The starting design is a 63-residue minibinder that lays two helices against a mostly helical patch of its target, a DUF7344 domain-containing protein from Natrialbaceae.

Starting design: SLEELLREFDRAFAEYKRLMAEGGMTAEARAAKARAMRLEERIMPLMARRREEEYRRGGYRPR

Target: MSSDAHLGDTSERDPLYDVPPEQYEACSHPRRVYLLEILTSDTDGERGDDRHSLFDLTTELIEREEPDVPNGQARHEVRLSLLHNHLPRLADCGVIEWDAETGVELVAEPQLCPAALASLLEETPDDETDTPADDELLQRVVDPSRLRVARLVHESDGSLSLDRLATALAARDSLAPAETETAKIELHHAHLPALDAVGVLEYDPDAGLVDATPMTDAVSFIP

The predicted pose of the binder on its target:
């Protein structure tokens, strides 16, 4: 009887299987990432002090997003977007409760790490002209398949072949051979190019090789 | 009136930030914060009305 190295891990599952689609939607915008980071950074165990005024949230959000926009009109436009878009969307995702007069409270723990996401956004150098926009970065990264890819690449020692990557994904998901070939096609045509375009990894499609970047490490801590 | 409220807010908010940087949440910093918050409460409905008018310029009016 052959023993699988996974026998000691029967109680553990890939955290990405437990993340509902709403949690990905919540994190698909830089403003919402920073909101969640702010809301989670004040978890000091005090129950009645977990509520954040919109004034304070907007202040902290501006400092993270728009340090070079000093006028009050820009601030008030941000607050309008919170009221009409981002806070309702986070509430619809089941992560917050909010009221315009009494503020915002976290009511469920985010399952994608807001601190890791915020760090990812901050690692883009401000002085580079061809750096991807923050919303483009998140749209390409905040995806269950792509987070799994980044983790596998991060766990690899050195270059990882497309074949080995597809095989590792298939083994973890118990895919049939035809489904493994479909996964390889999707990696080659969609996932690896998208992640390469934003610098999360380096993909050489002619060699079929994937290499980690410093950003691979940052992305691997999001789940 | 909106533009004047925005300029008043900028002044109050800048004062609040300056006081916080110099001495933290003192009584003076708290007063400056309260002024900024009251101005923002007056600003937000006017900003929302302007945004709604711009959105509905194509034939629909709020109210």
């Amino acid at each position: 009887m052959s023993s699988d190295a996974h026998l000691g891990d029967t109680s553990e599952r890939d955290p990405l299987y437990d993340v509902p689609p709403e949690q990905y939607e919540a994190c698909s915008h830089p403003r919402r990432v920073y909101l969640l980071e702010i809301l989670t950074s004040d978890t000091d165990g005090e129950r009645g002090d977990d509520r954040h005024s919109l004034f304070d949230l907007t202040t902290e959000l501006i400092e993270r997003e728009e340090p070079d926009v000093p006028n009050g009109q820009a601030r008030h436009e941000v607050r309008l977007s919170l009221l009409h878009n981002h806070l309702p969307r986070l509430a619809d995702c089941g992560v917050i409760e909010w009221d315009a007069e009494t503020g915002v409270e976290l009511v469920a723990e985010p399952q994608l790490c807001p601190a890791a996401l915020a760090s990812l956004l901050e690692e883009t150098p401000d002085d580079e002209t061809d750096t991807p926009a923050d919303d483009e970065l998140l749209q390409r990264v905040v995806d269950p398949s792509r987070l799994r890819v980044a983790r596998l690449v991060h766990e690899s020692d050195g270059s990882l072949s497309l074949d080995r990557l597809a095989t590792a994904l298939a083994a973890r998901d118990s895919l049939a051979p035809a489904e493994t070939e479909t996964a390889k096609i999707e990696l080659h045509h969609a996932h690896l190019p998208a992640l390469d375009a934003v610098g999360v990894l380096e993909y050489d499609p002619d060699a079929g090789l994937v290499d980690a970047t410093p950003m691979t490490d940052a992305v691997s801590f999001i789940p | 009136s909106l533009e004047e409220l925005l300029r008043e807010f900028d002044r109050a908010f800048a004062e609040y930030k300056r006081l916080m940087a110099e001495g933290g949440m003192t009584a003076e910093a708290r007063a400056a914060k309260a002024r900024a918050m009251r101005l923002e409460e007056r600003i937000m409905p006017l900003m929302a009305r302007r945004r709604e008018e711009e959105y509905r310029r194509g034939g629909y009016r709020p109210r």

On the binder's first helix, F9 rests against target F55, R75 and H76, while D10 hydrogen-bonds to target G72. On its second, K33, A36 and M37 gather around target F55, E40 pairs with target R75 and R79, and I43, M44 and M47 cover target H76. All structures and effects on binding here are computed rather than measured.

## Trial 1

Can you say whether D10->K raises binding?

Result: It doesn't; predicted binding falls. On helix 1, D10 hydrogen-bonds to the backbone of target G72. Lysine's side chain cannot accept such a bond, which may be why the variant cannot be placed reliably.

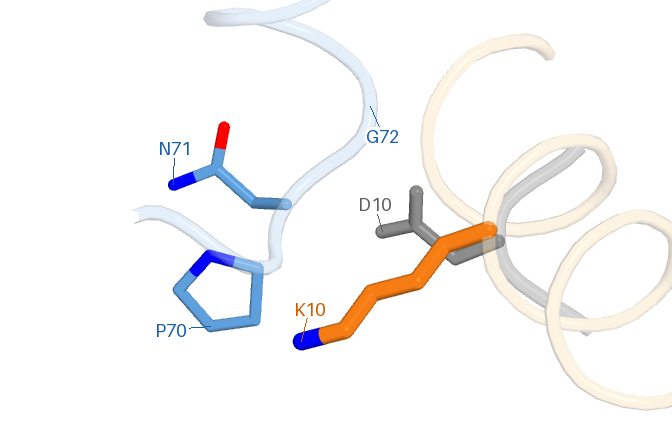
D10->K overlaid on the earlier pose, with the old side chain gray, the new one orange and target P70, N71 and G72 blue. Each close-up shows one of several predicted models, with close polar atoms joined by dashes; the text follows the consensus of the predictions, so the two can differ.

## Trial 2

Do F9->Y, M47->I and R50->E compromise recognition of the target?

Result: Yes, predicted recognition is compromised. Beforehand, F9 and M47 both lean on target H76, and R50 grazes target Q73. Afterward the pose is uncertain, and no single mutation can be blamed.

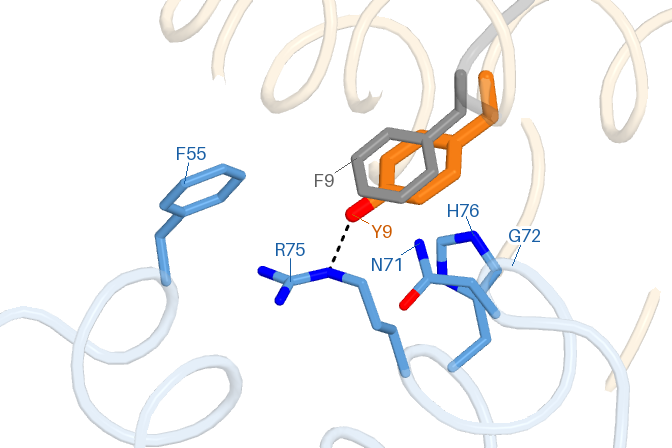
F9->Y beside target F55, R75 and H76.

## Trial 3

If A36->E were made, would you call the binder stronger or weaker?

Result: Weaker, by prediction. On helix 2, A36 sits against target F55. A larger, charged side chain probably suits that aromatic surface poorly, though no dependable pose emerges to show it.

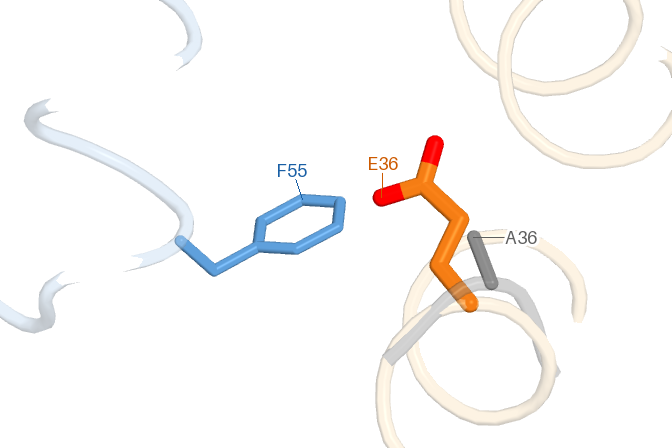
A36->E overlaid on the earlier pose, beside target F55.

## Trial 4

Are A12->V, M37->E and R51->L likely to strengthen binding?

Result: Yes, the predicted gain is large. Position 12 makes no lasting target contact either way, and E37 lies against target F55 as methionine did. R51 brushes target L80 and S81, whereas L51 brushes target E77 and L80. Nearby, binder A48 newly settles onto target L80. Closer nonpolar packing may help, but no mutation can be credited alone. All three carry forward in the new running best.

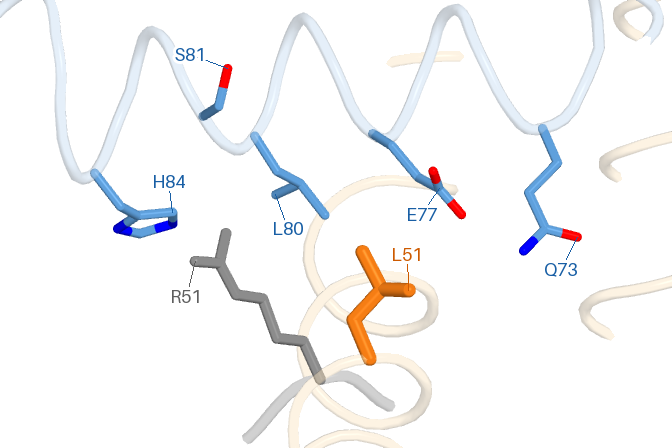
R51->L near target E77, L80 and S81.

## Trial 5

Would F13->D be a step backward for this binder?

Result: No, the prediction is more like standing still. This helix 1 position trades packing against target F55 and R75 for a hydrogen bond to target N71, perhaps an even exchange. The running best keeps F13.

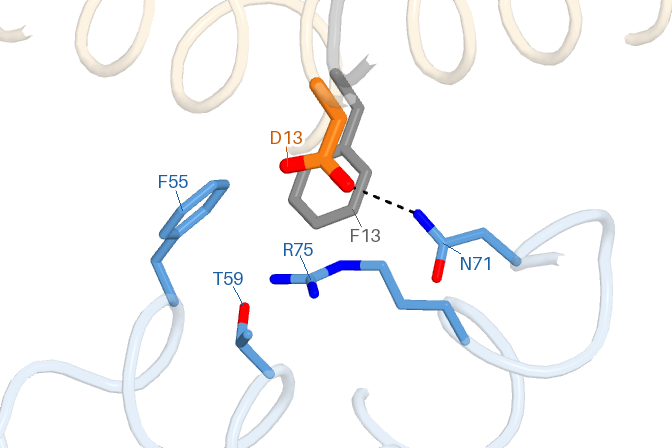
F13->D among target F55, N71 and R75.

## Trial 6

How would E40->D change the interaction with the target?

Result: It is expected to weaken it. Aspartate keeps the hydrogen bond to target H76 and the salt bridge to target R79, but loses packing against both, along with the bridge to target R75. Binder L6 also shifts from target H76 to G72. The lost packing at position 40 may matter, since preserving the charge is not enough.

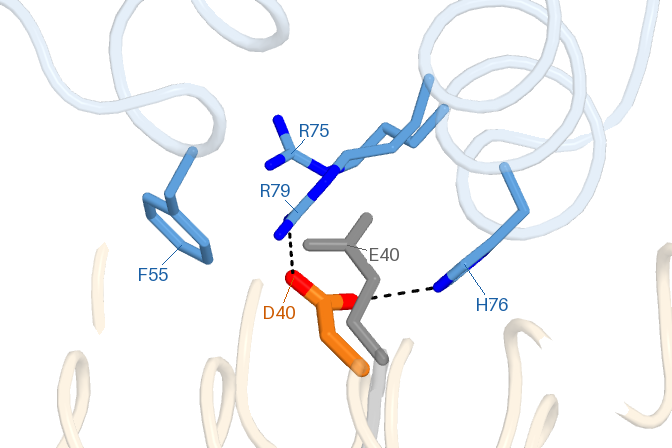
E40->D facing target R75, H76 and R79.

## Trial 7

Can you say whether F9->Y, Y16->L and A48->L raise binding?

Result: They don't; predicted binding drops steeply. Y9 adds contact with target G72 and a hydrogen bond to target R75, while L16 and L48 stay on target F55 and L80, respectively. Elsewhere, F13 reaches target N71, but L6 leaves target H76 for G72, and E40 loses its hydrogen bond to that histidine. A disturbed fit there may outweigh the additions.

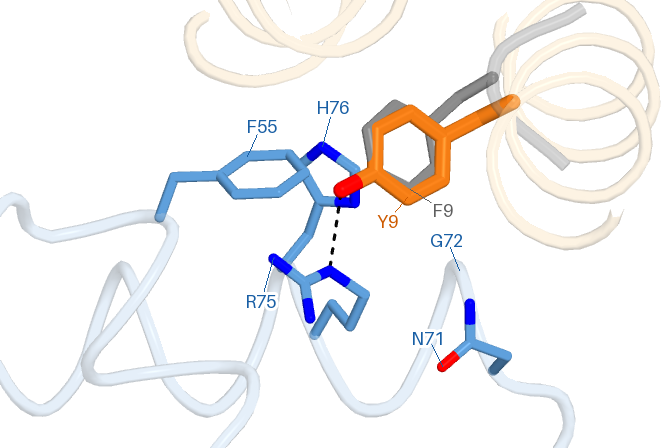
F9->Y with target G72, R75 and H76.

## Trial 8

Does E40->T compromise recognition of the target?

Result: No, predicted recognition improves. Threonine gives up both salt bridges, yet still hydrogen-bonds to target H76 and packs against target H76 and R79. One helical turn away, binder E37 takes over the bridge to R79. F13 gains target N71, L6 moves from target H76 to G72, and A36 eases off target F55. Threonine's hydroxyl and methyl groups plausibly supply bonding and packing while E37 handles the charge. T40 joins the running best.

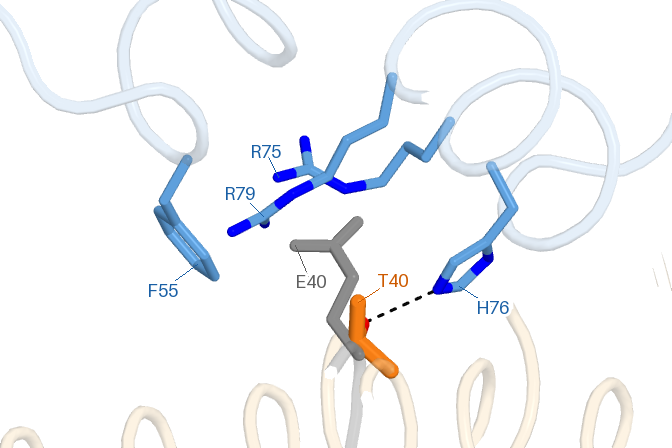
E40->T facing target R75, H76 and R79.

## Trial 9

If F9->A, M47->L and R63->L were made, would you call the binder stronger or weaker?

Result: Much weaker, as modelled. F9 spans target G72, R75 and H76, whereas alanine scarcely reaches the histidine, and F13 loses target N71. L47 adds target E77, and L63, in the binder's tail, settles on target L80 and S81. The missing ring is a plausible cause, though it is not tested alone.

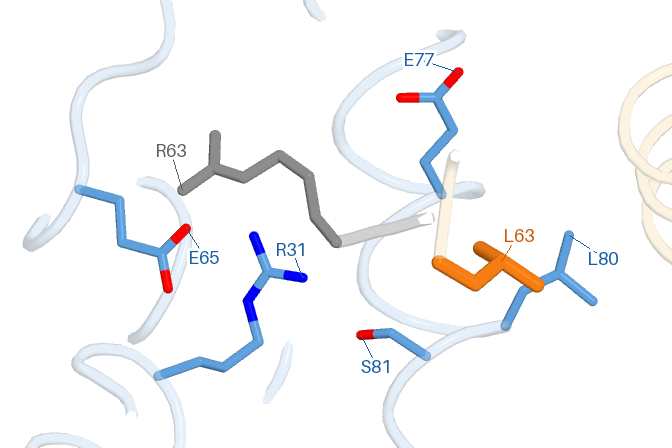
R63->L near target R31, L80 and S81.

## Trial 10

Are D10->L, M47->K and R63->K likely to strengthen binding?

Result: No, they are predicted to weaken it greatly. Leucine cannot reproduce the D10 hydrogen bond to target G72, and K47 puts charge where methionine covers target H76 and L80. R63 only skims the target to begin with. Either of the first two mutations could explain why no convincing pose remains.

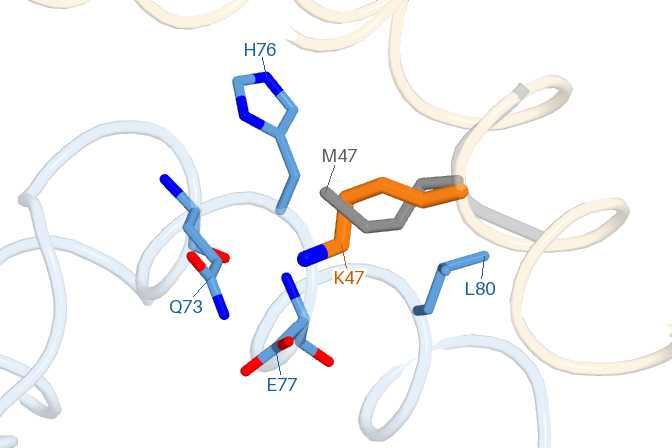
M47->K overlaid on the earlier pose, near target H76, E77 and L80.

## Trial 11

Would K33->R be a step backward for this binder?

Result: No, predicted binding stands still. On helix 2, arginine keeps the contact with target F55 and adds a hydrogen bond to target S53 and a salt bridge to target D56. Competition from water may cancel their benefit. K33 stays.

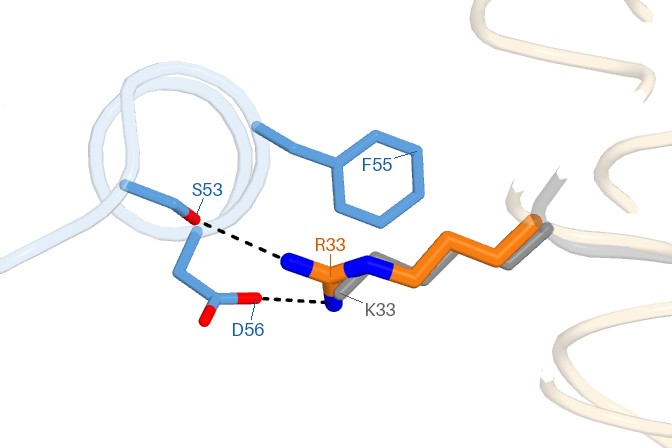
K33->R beside target S53, F55 and D56.

## Trial 12

How would L6->W change the interaction with the target?

Result: It isn't expected to change it. The larger helix 1 side chain covers target Q73 as well as G72. Binder D10 and M47 gain packing on target N71 and E77, while binder F13 and A48 lose target N71 and L80, respectively. These shifts may offset one another, and L6 stays.

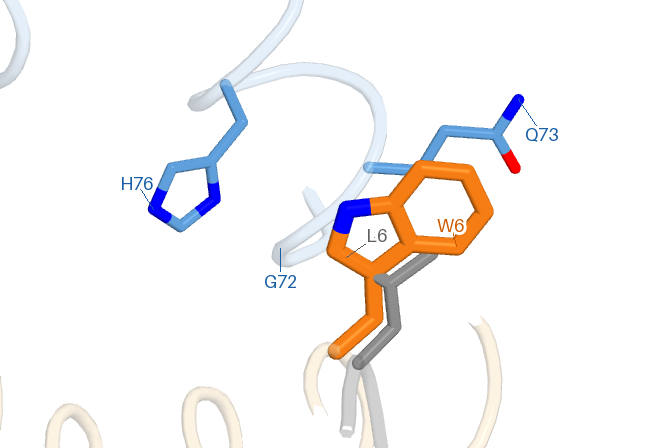
L6->W near target G72, Q73 and H76.

## Trial 13

Can you say whether Y16->N raises binding?

Result: It doesn't; computed binding is flat. On helix 1, tyrosine rests against target F55, which asparagine hardly reaches. That contact seems to contribute little, and the mutation is not kept.

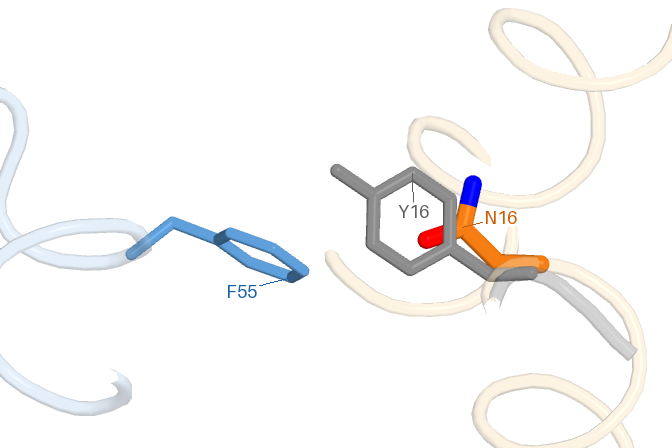
Y16->N beside target F55.

## Trial 14

Does Y16->L compromise recognition of the target?

Result: No, predicted recognition is unaffected. Leucine replaces the ring against target F55. This suggests that the loss in trial 7 comes from its companion mutations, although position 40 has since changed. Y16 stays.

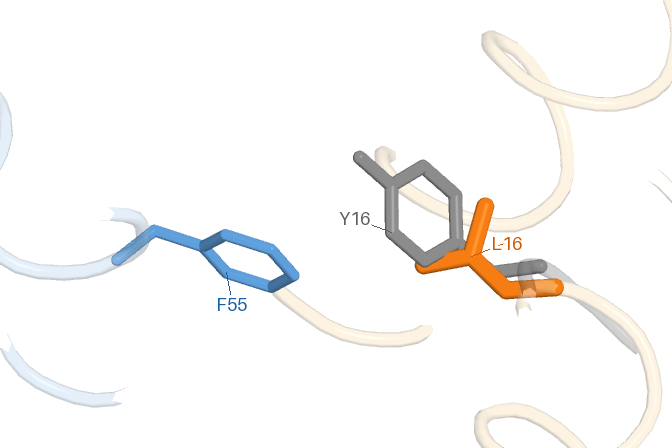
Y16->L beside target F55.

## Trial 15

If Y16->R, A36->G and R63->M were made, would you call the binder stronger or weaker?

Result: Far weaker, by prediction. Beforehand, Y16 lies on target F55, A36 grazes it, and R63 makes only glancing contacts. Glycine might loosen helix 2, or arginine might suit the ring poorly, but without a trustworthy pose the contacts cannot settle it.

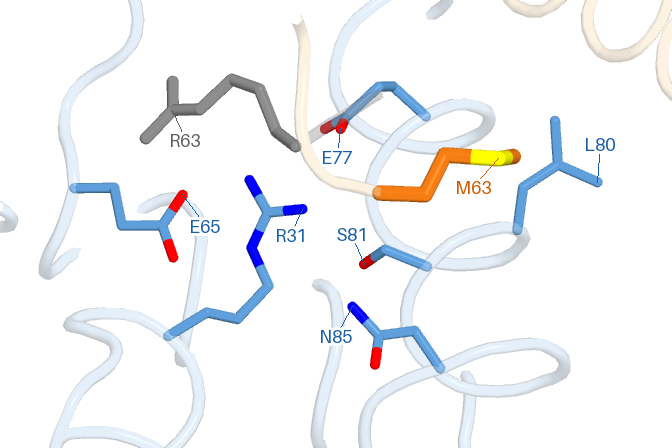
R63->M near target R31, S81 and N85.

## Trial 16

Is F13->N likely to strengthen binding?

Result: No, it is predicted to be neutral. Packing against target F55, N71 and R75 gives way to a hydrogen bond with N71, while binder A36 regains target F55. As with aspartate, a polar contact apparently compensates for the ring. F13 stays.

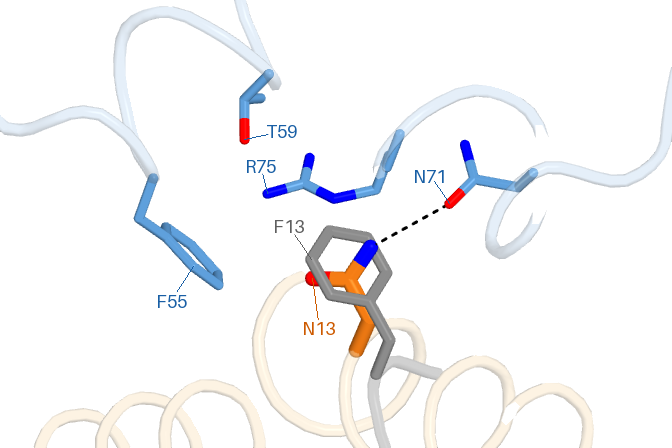
F13->N among target F55, N71 and R75.

## Trial 17

Would E37->W be a step backward for this binder?

Result: Yes, predicted binding worsens sharply. E37 lies along target F55 and pairs with target R79. Tryptophan adds bulk and removes the only salt bridge to that arginine, either of which could explain why no reliable pose is found.

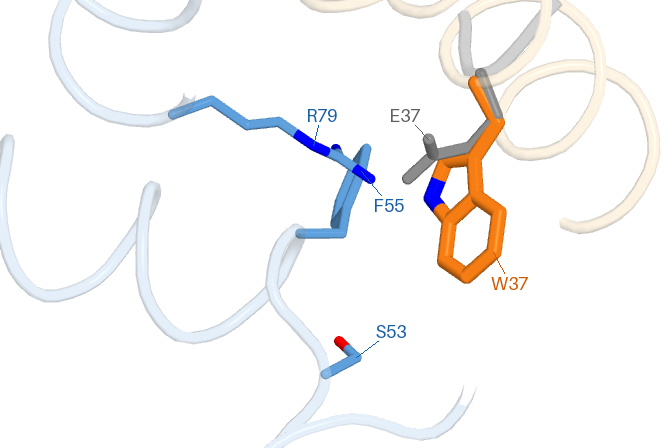
E37->W overlaid on the earlier pose, near target S53, F55 and R79.

## Trial 18

How would F13->N, A36->M and T40->N change the interaction with the target?

Result: They are expected to weaken it greatly. N13 again bonds to target N71, M36 presses on target F55, and M47 gains target Q73. N40 keeps the hydrogen bond to target H76 but stops packing against it. Since F13->N alone is neutral, suspicion falls on that lost packing or on bulk at position 36.

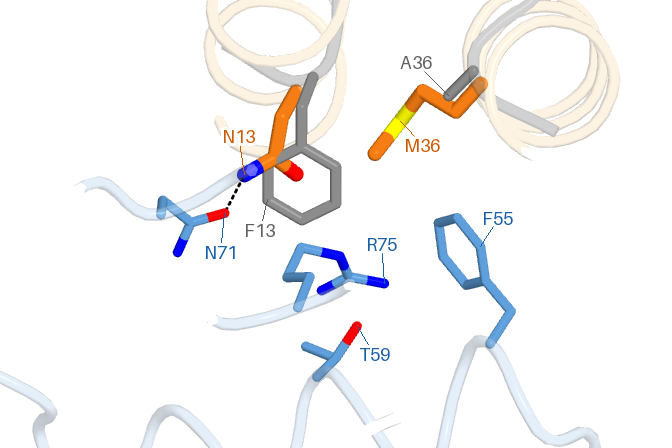
F13->N and A36->M near target F55, N71 and R75.

## What this target wants

The overall best, from trial 8, carries A12->V, M37->E, E40->T and R51->L, and is predicted to bind far better than the start, with a confidently modelled interface.

Final design: SLEELLREFDRVFAEYKRLMAEGGMTAEARAAKARAERLTERIMPLMARRLEEEYRRGGYRPR

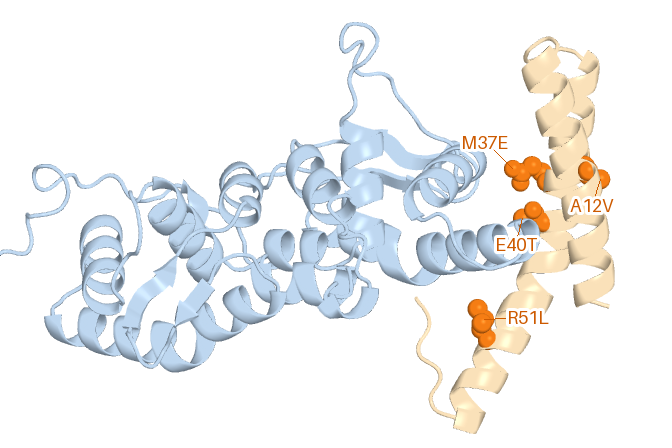
The final complex, with the target pale blue, the binder pale orange and side chains that differ from the start as orange spheres.

The predictions favor nonpolar cover over target H76 and L80, supplied by binder F9, I43, M44, M47 and A48, although none is tested alone. They also favor three polar anchors: aspartate at binder position 10 for the backbone of target G72, glutamate at 37 for target R79, and threonine at 40, which both bonds to and packs against target H76.

Binder positions 6, 13, 16 and 33 tolerate the single mutations tried, and extra contacts there bring no predicted gain. The predictions disfavor lysine at 10, glutamate at 36, tryptophan at 37 and aspartate at 40. Every combination that replaces F9, A36 or M47 also fares worse, so the cautious choice keeps phenylalanine's ring, alanine's small size and methionine's flexible nonpolar chain at those positions.